Interviewer: The target is Immunity protein 8 from Neisseriaceae, possibly a single domain of it: MAKAIEIISPNEIYSDLIFKDPVPPHTIEYKMINLELKAINLYDCAFEDFVPEIKDNFCVGIDLDIGTDDSDAADIFSVRICSPKWILHNCFQNQRVKWGAGMMIMNEFNHSVIKSEIEKILKECSKETWEKSLTYLLRFFSWEFEDYQC

The starting design is a 91-residue minibinder: MSELERELLEFRREAREAYFRSGIIPEELKRKHEALAEKMRAGKMDKEFAEEQYQVVYQMMAYIRERGDGFELYLALREIKNVLWRLGKDA

Here is the predicted structure of the unmutated complex.
Amino acid sequence: MAKAIEIISPNEIYSDLIFKDPVPPHTIEYKMINLELKAINLYDCAFEDFVPEIKDNFCVGIDLDIGTDDSDAADIFSVRICSPKWILHNCFQNQRVKWGAGMMIMNEFNHSVIKSEIEKILKECSKETWEKSLTYLLRFFSWEFEDYQC
Amino acid sequence: MSELERELLEFRREAREAYFRSGIIPEELKRKHEALAEKMRAGKMDKEFAEEQYQVVYQMMAYIRERGDGFELYLALREIKNVLWRLGKDA
């Protein structure tokens, strides 16, 4: 029996009374949603201020606020940005194999390249619905609610 | 400092206290969160203040997420963070 990924939107959890939408949905409209990168976050500094000590030897986790261009709502997604040198020196101490899930691998740290690549991925993940777009996003990113699916 | 800004700071303080007490949002705090979010959606806030508060609320959420033990409070903070993003953009 196939298990469906349970999807939680921010509005579903607190908005029993807010989601009375007067406009009925159209089931055959071929309108793609437009995923939008609202912010890139780091725990202890602004993304624009982060500089690795060594430009080609780093691994930094980032959080992405991703939503749609017609709403202020966003879900948090996570990815690690790692250089090949860092992976070589740090991932094979106690293991022979490293699966690359949740990694963006780049040789040299660069803010604009990171942002541009993420925005390119978001275009490719933009589908007819949030739920479908989410299934594509999960190929690249961890989703803030995936640990609450039980 | 505006009344809205003071209400946000008080909510943040109460949220932190509720988290460390039990991780469960008291019903009164839940009502305050809903009222605050509605006022924030209808109001305005200083751009720099909204951006600073966005980062602080994000940090609180990241702290809770790593521990996995405050889901209701996490969701309340998340709504506030999303409205702060808009307030910082609109200012």

Where do they meet?

Designer: The structures and binding effects are all computed, and none is measured. The binder's third and fourth helices lie across strands and loops of the target. The site is rich in acids, including Asp63, Asp65, Asp72, Asp75 and Glu144, and offers aromatic surfaces at Tyr43, Phe145 and Tyr148. Each round edits the best design so far, the reference, and is compared with it.

Interviewer: The first round changes the binder's tyrosine 54 to serine and alanine 62 to leucine. What happens?

Designer: It gives a large predicted loss, with no reliable placement of the binder. Both sit in helix 3. Tyr54 rests on the target's Ala39 and Asn41 and hydrogen bonds to Asn41 and Asp65, while Ala62 lies against its Tyr43. Serine probably lacks the reach and leucine may crowd, but their effects cannot be separated.

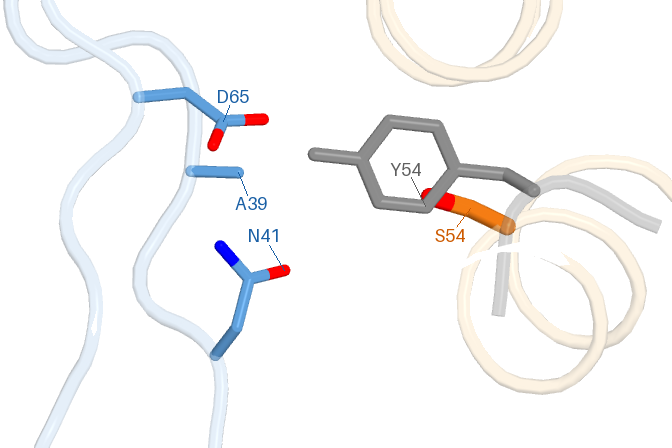
Tyrosine 54 to serine near the target's Ala39, Asn41 and Asp65, with the old side chain gray, the new one orange and target residues blue. Each close-up shows one of several predicted models, with close polar atoms joined by dashes; the text follows the consensus of the predictions, so the two can differ.

Interviewer: What about arginine 78 to tyrosine with lysine 81 to leucine?

Designer: Predicted affinity decreases sharply, and the binding arrangement becomes uncertain. In helix 4, Arg78 forms salt bridges with the target's Asp75 and Glu144, and Lys81 pairs with its Asp65. Removing both positive charges plausibly leaves those acids short of partners.

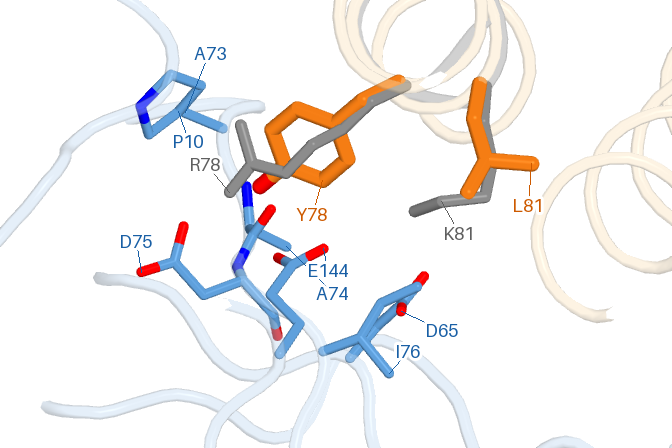
Arginine 78 to tyrosine and lysine 81 to leucine, with the target's Asp65, Asp75 and Glu144.

Interviewer: And tyrosine 54 to glutamate, glutamate 72 to aspartate and arginine 78 to tyrosine?

Designer: That scores far below the reference, without a trustworthy pose. The binder's Glu72, in helix 4, has no lasting target contact. The other edits are likelier causes: one puts an acid near the target's Asp65, and the other again removes Arg78's salt bridges.

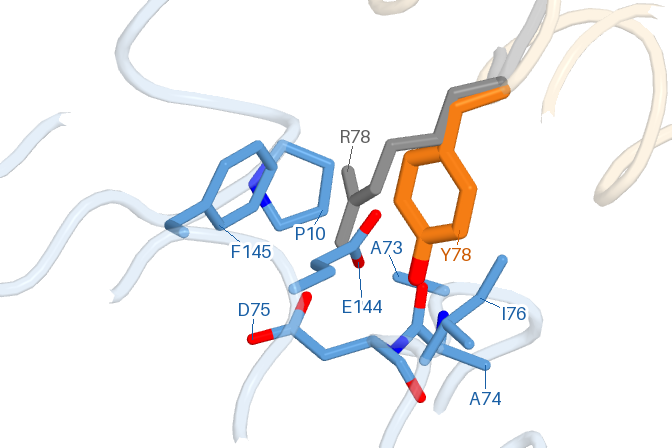
Arginine 78 to tyrosine near the target's Ala74, Asp75, Glu144 and Phe145.

Interviewer: How does arginine 65 to tyrosine fare with phenylalanine 71 to leucine?

Designer: The pair is predicted to diminish binding greatly, leaving the placement unresolved. Arg65 in helix 3 pairs with the target's Asp63, and Phe71 in helix 4 nestles against its Phe145 and Tyr148. Losing the charge, the aromatic face or both could be responsible.

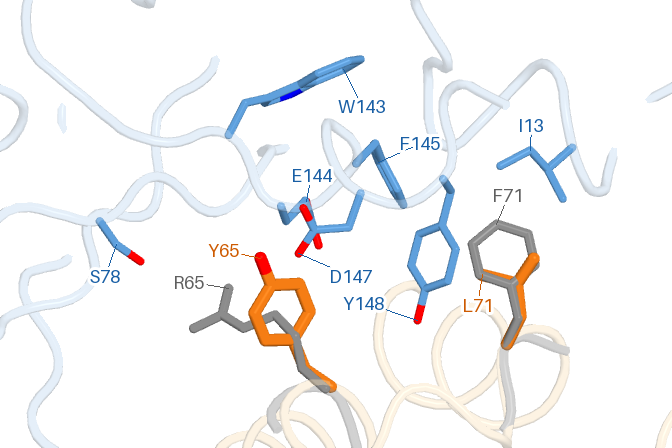
Arginine 65 to tyrosine and phenylalanine 71 to leucine, with the target's Glu144, Phe145 and Tyr148.

Interviewer: Next is leucine 75 to tyrosine with arginine 78 to histidine.

Designer: This is a predicted gain, and it becomes the reference. Tyr75 lies on the target's Phe145, as leucine does. His78 gives up arginine's salt bridges but hydrogen bonds to the target's Glu144 and rests against Asp75 and Phe145. Its compact, polar ring may suit this mixed acidic and aromatic spot, though neither edit is isolated. Elsewhere, the binder's Tyr58 reaches the target's Ile76, Lys81 gains a hydrogen bond to the target's Ala74 backbone, and Phe71 loses touch with Phe145.

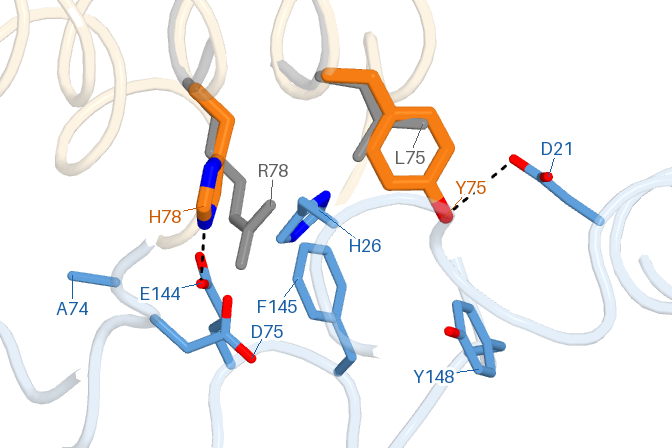
Leucine 75 to tyrosine and arginine 78 to histidine, with the target's Asp75, Glu144 and Phe145.

Interviewer: Then histidine 33 to glutamine, with tyrosine 75 to leucine?

Designer: Predicted affinity increases, so both edits carry forward. Position 33, in helix 2, has no steady hold on the target either way. The restored Leu75 still meets the target's Phe145, and the binder's Phe71 regains that contact, perhaps because leucine leaves it more room. Tyr75 therefore seems unnecessary, which points toward His78 in the previous gain.

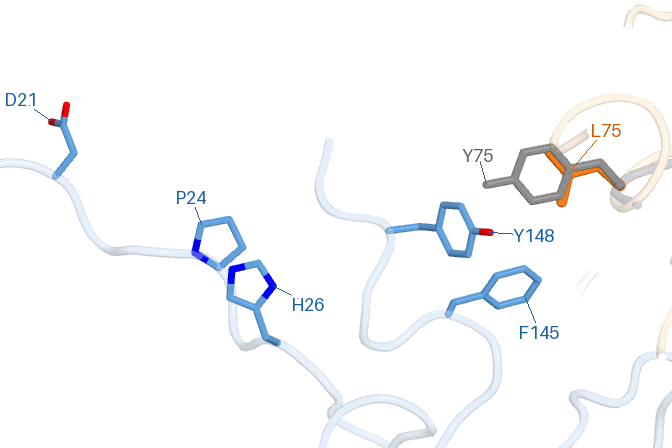
Tyrosine 75 to leucine near the target's Phe145 and Tyr148.

Interviewer: What comes of tyrosine 63 to phenylalanine and arginine 65 to asparagine?

Designer: A steep predicted loss, with no dependable pose. The binder's Tyr63, in helix 3, only grazes the target's Tyr43. Arg65 pairs with the target's Asp63 and leans on Glu144, so the shorter, uncharged asparagine is the stronger suspect.

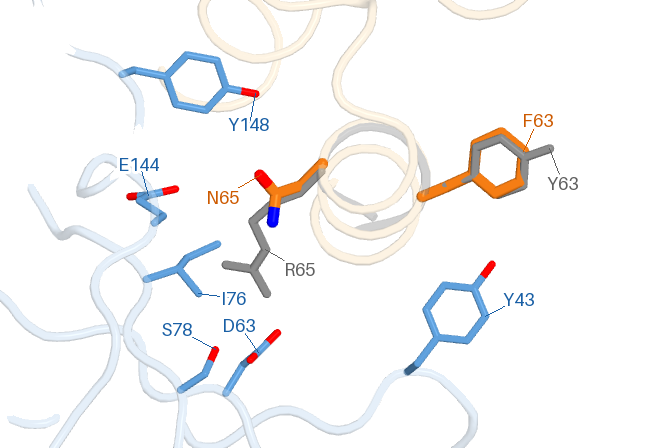
Tyrosine 63 to phenylalanine and arginine 65 to asparagine, with the target's Tyr43, Asp63 and Glu144.

Interviewer: Suppose we change tyrosine 54 to lysine, glycine 68 to lysine and lysine 81 to leucine.

Designer: The variant scores far below the reference and finds no clear placement. The binder's Gly68, in a loop, just brushes the target's Tyr148. Tyr54 and Lys81 both engage the target's Asp65, and the added lysines evidently do not compensate for replacing them. Positioning probably matters more than overall charge.

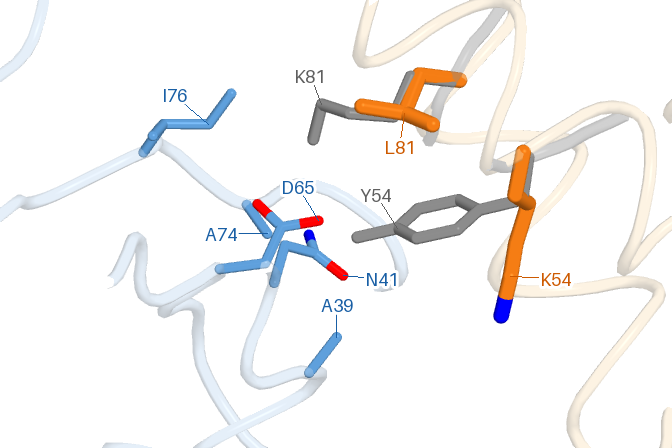
Tyrosine 54 to lysine and lysine 81 to leucine, with the target's Asn41, Asp65 and Ile76.

Interviewer: How about tyrosine 54 to glutamine, phenylalanine 71 to glutamine and histidine 78 to aspartate?

Designer: These are predicted to diminish binding severely, and the pose is uncertain. Glutamine cannot supply the rings that meet the target's Ala39 from position 54, or its Phe145 and Tyr148 from position 71. Asp78 would also face the target's Asp75 and Glu144, inviting repulsion. Any of these could contribute.

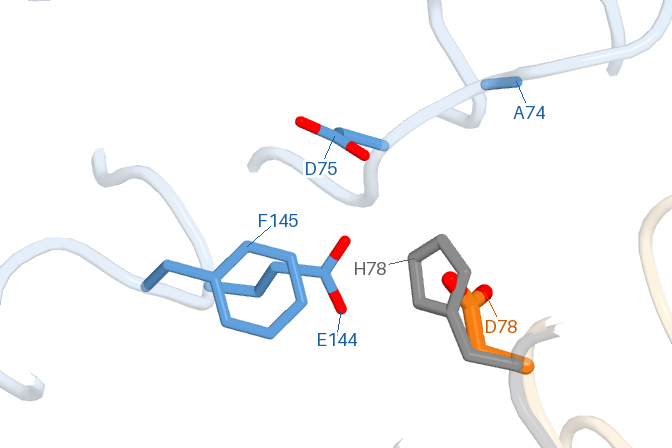
Histidine 78 to aspartate near the target's Asp75, Glu144 and Phe145.

Interviewer: And tyrosine 74 to serine with arginine 86 to methionine?

Designer: Predicted affinity decreases greatly, with no convincing arrangement. In helix 4, Tyr74 hydrogen bonds to the target's Glu144 and covers that residue and Phe145, while Arg86 forms a salt bridge with its Asp72. Serine is probably too short for the first job, and methionine has no charge for the second.

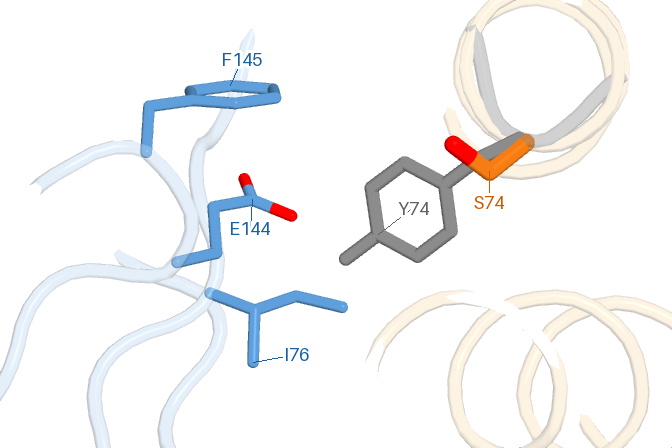
Tyrosine 74 to serine near the target's Ile76, Glu144 and Phe145.

Interviewer: What does phenylalanine 71 to isoleucine do alongside histidine 78 to tryptophan?

Designer: It brings a large predicted loss, and the binder cannot be placed with confidence. Isoleucine lacks Phe71's flat face for the target's Phe145 and Tyr148. Tryptophan may be too bulky where His78 hydrogen bonds to the target's Glu144 and Ala74 backbone.

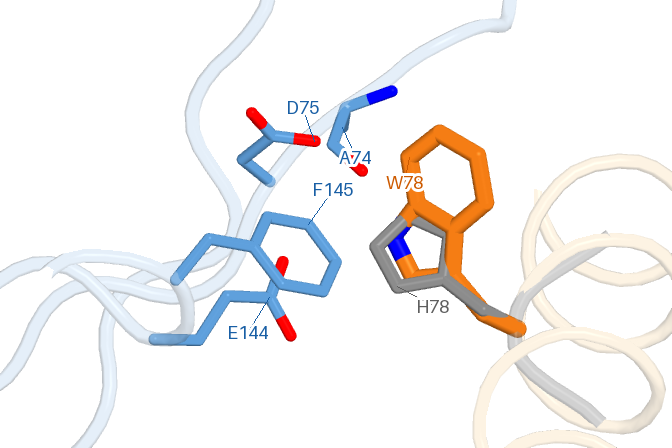
Histidine 78 to tryptophan near the target's Ala74, Asp75, Glu144 and Phe145.

Interviewer: Now take alanine 62 to leucine and leucine 75 to histidine.

Designer: That scores far below the reference. Leu62 still meets the target's Tyr43 and His75 its Phe145, but the binder shifts and its Arg65 loses contact with the target's Glu144. Extra bulk at 62 or polarity at 75 may disturb the fit, though the contacts hardly explain so large a drop.

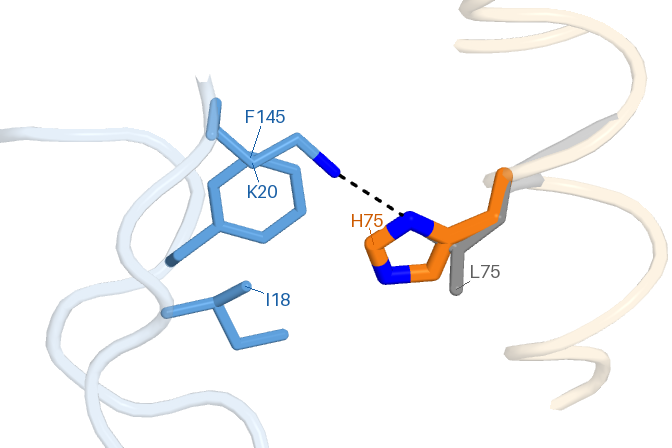
Leucine 75 to histidine near the target's Ile18, Lys20 and Phe145.

Interviewer: What follows from leucine 8 to valine, phenylalanine 20 to glutamate and glutamate 38 to arginine?

Designer: The set is predicted to boost binding and becomes the reference. These positions lie in helices 1 and 2, and none contacts the target steadily before or after. The binder's Arg41 gains a salt bridge with the target's Asp72, while Lys81 loses its hydrogen bond to the target's Ala74 backbone. The benefit may be indirect, and no single edit can be credited.

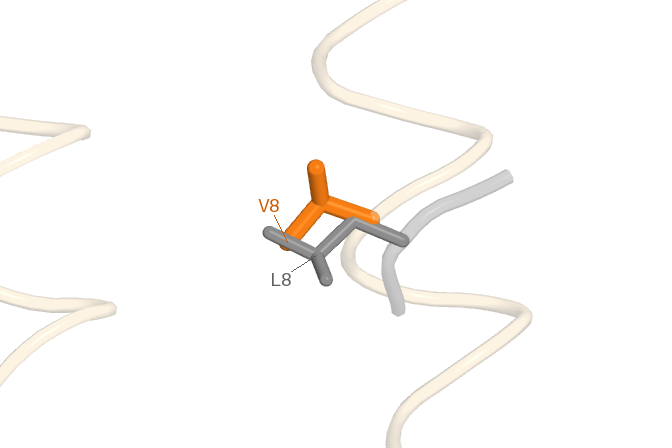
Leucine 8 to valine, with no target residue close enough to be drawn.

Interviewer: And asparagine 82 to valine with tryptophan 85 to glutamine?

Designer: Here the predicted loss is large and the pose doubtful. In helix 4, Asn82 fits against the target's loop from Asp72 to Ala74 and hydrogen bonds to the Ala74 backbone. Trp85 covers the target's Lys38 and bonds to its backbone. Valine's side chain cannot hydrogen bond, and glutamine offers much less packing surface, so either could matter.

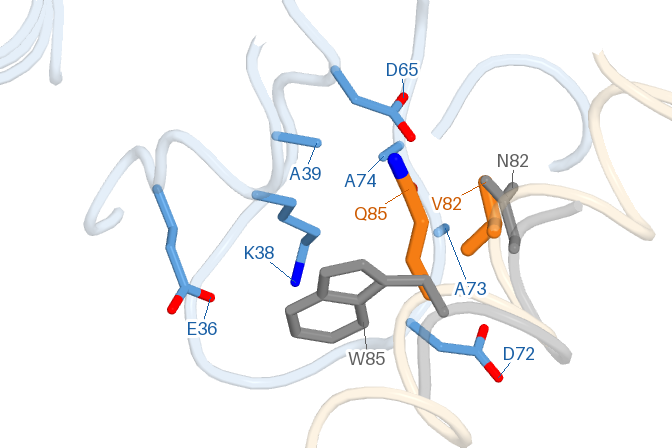
Asparagine 82 to valine and tryptophan 85 to glutamine, with the target's Lys38, Asp72 and Ala74.

Interviewer: What about arginine 41 to phenylalanine, arginine 65 to isoleucine and glutamate 79 to aspartate?

Designer: Predicted affinity decreases steeply, with no settled placement. The binder's Glu79, in helix 4, has no steady target partner. Arg41 pairs with the target's Asp72, and Arg65 now hydrogen bonds to its Ser78 and lies against Glu144. Hydrophobic replacements probably suit these polar surroundings poorly.

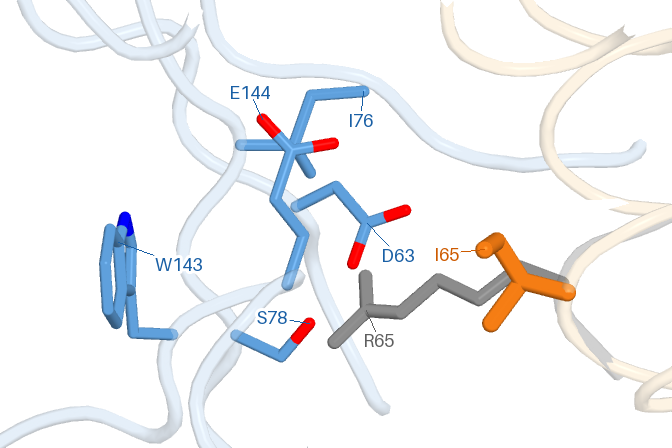
Arginine 65 to isoleucine near the target's Asp63, Ser78 and Glu144.

Interviewer: How do histidine 78 to lysine and arginine 86 to lysine compare?

Designer: They score about level with the reference, which stays. Lys78 forms salt bridges with the target's Asp75 and Glu144 but gives up histidine's contacts with Phe145 and the Ala74 backbone. Lys86 still touches the target's Asp72, without the salt bridge. With some packing changes elsewhere, gains and losses may cancel.

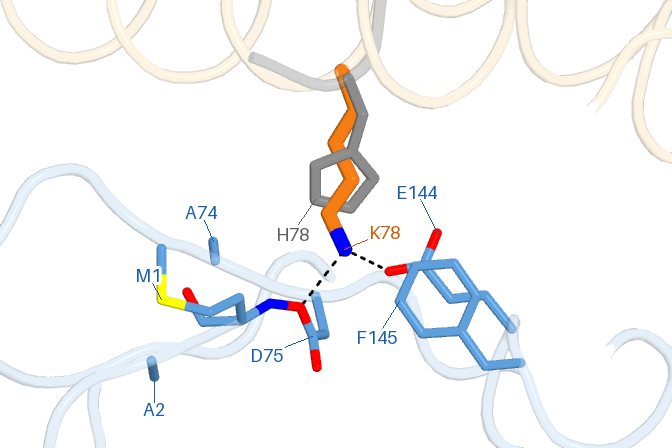
Histidine 78 to lysine near the target's Ala74, Asp75, Glu144 and Phe145.

Interviewer: And tyrosine 63 to leucine, lysine 81 to glutamate and tryptophan 85 to tyrosine?

Designer: The combination is predicted to diminish binding heavily and yields no reliable pose. Tyr63 only skims the target's Tyr43. Glu81 would turn lysine's attraction to the target's Asp65 into repulsion, and Tyr85 may not reproduce tryptophan's hold on its Lys38. The charge reversal is a plausible cause, but it is not isolated.

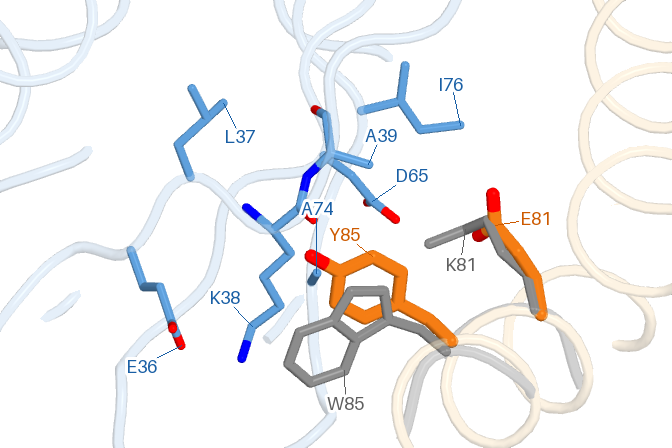
Lysine 81 to glutamate and tryptophan 85 to tyrosine, with the target's Lys38, Asp65 and Ile76.

Interviewer: Which design comes out best?

Designer: The one from round thirteen, which scores far above the start and has a confidently predicted interface. It carries Val8, Glu20, Gln33, Arg38 and His78, and of these only His78 contacts the target steadily. Its sequence is: MSELEREVLEFRREAREAYERSGIIPEELKRKQEALARKMRAGKMDKEFAEEQYQVVYQMMAYIRERGDGFELYLALHEIKNVLWRLGKDA

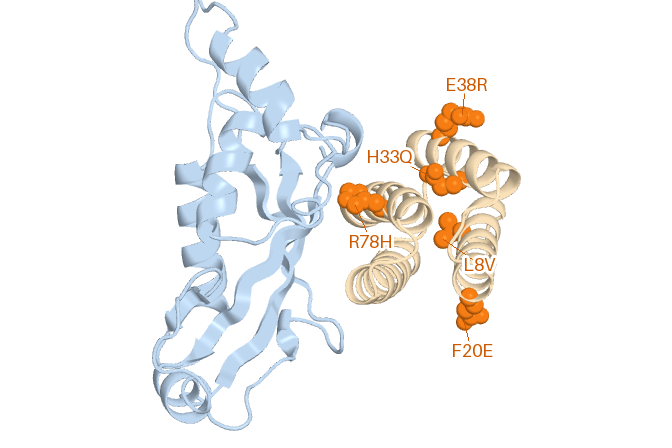
The final complex, with the target pale blue, the binder pale orange and side chains that differ from the start as orange spheres.

Interviewer: So what does this target want from a binder?

Designer: With the caution that every round combines edits, the predictions favor aromatic side chains that pack and often also hydrogen bond. The binder's Tyr54 and Tyr58 lie along the strands bearing the target's Asn41, Asp63 and Asp65. Its Phe71 and Tyr74 meet the target's Phe145, supported by Leu75, and Trp85 covers the target's Lys38.

They also favor well-placed positive or polar groups: the binder's Lys81 at the target's Asp65, Arg41 and Arg86 at its Asp72, Arg65 by its Ser78 and Glu144, and Asn82 at its Ala74 backbone. Position 78 suits histidine, and lysine appears tolerable. The changes to avoid, on these predictions, are acids at binder positions 54, 78 or 81, large rings at 78, extra bulk at 62, and stripping away the interface's aromatic rings or the charges at 65 and 81.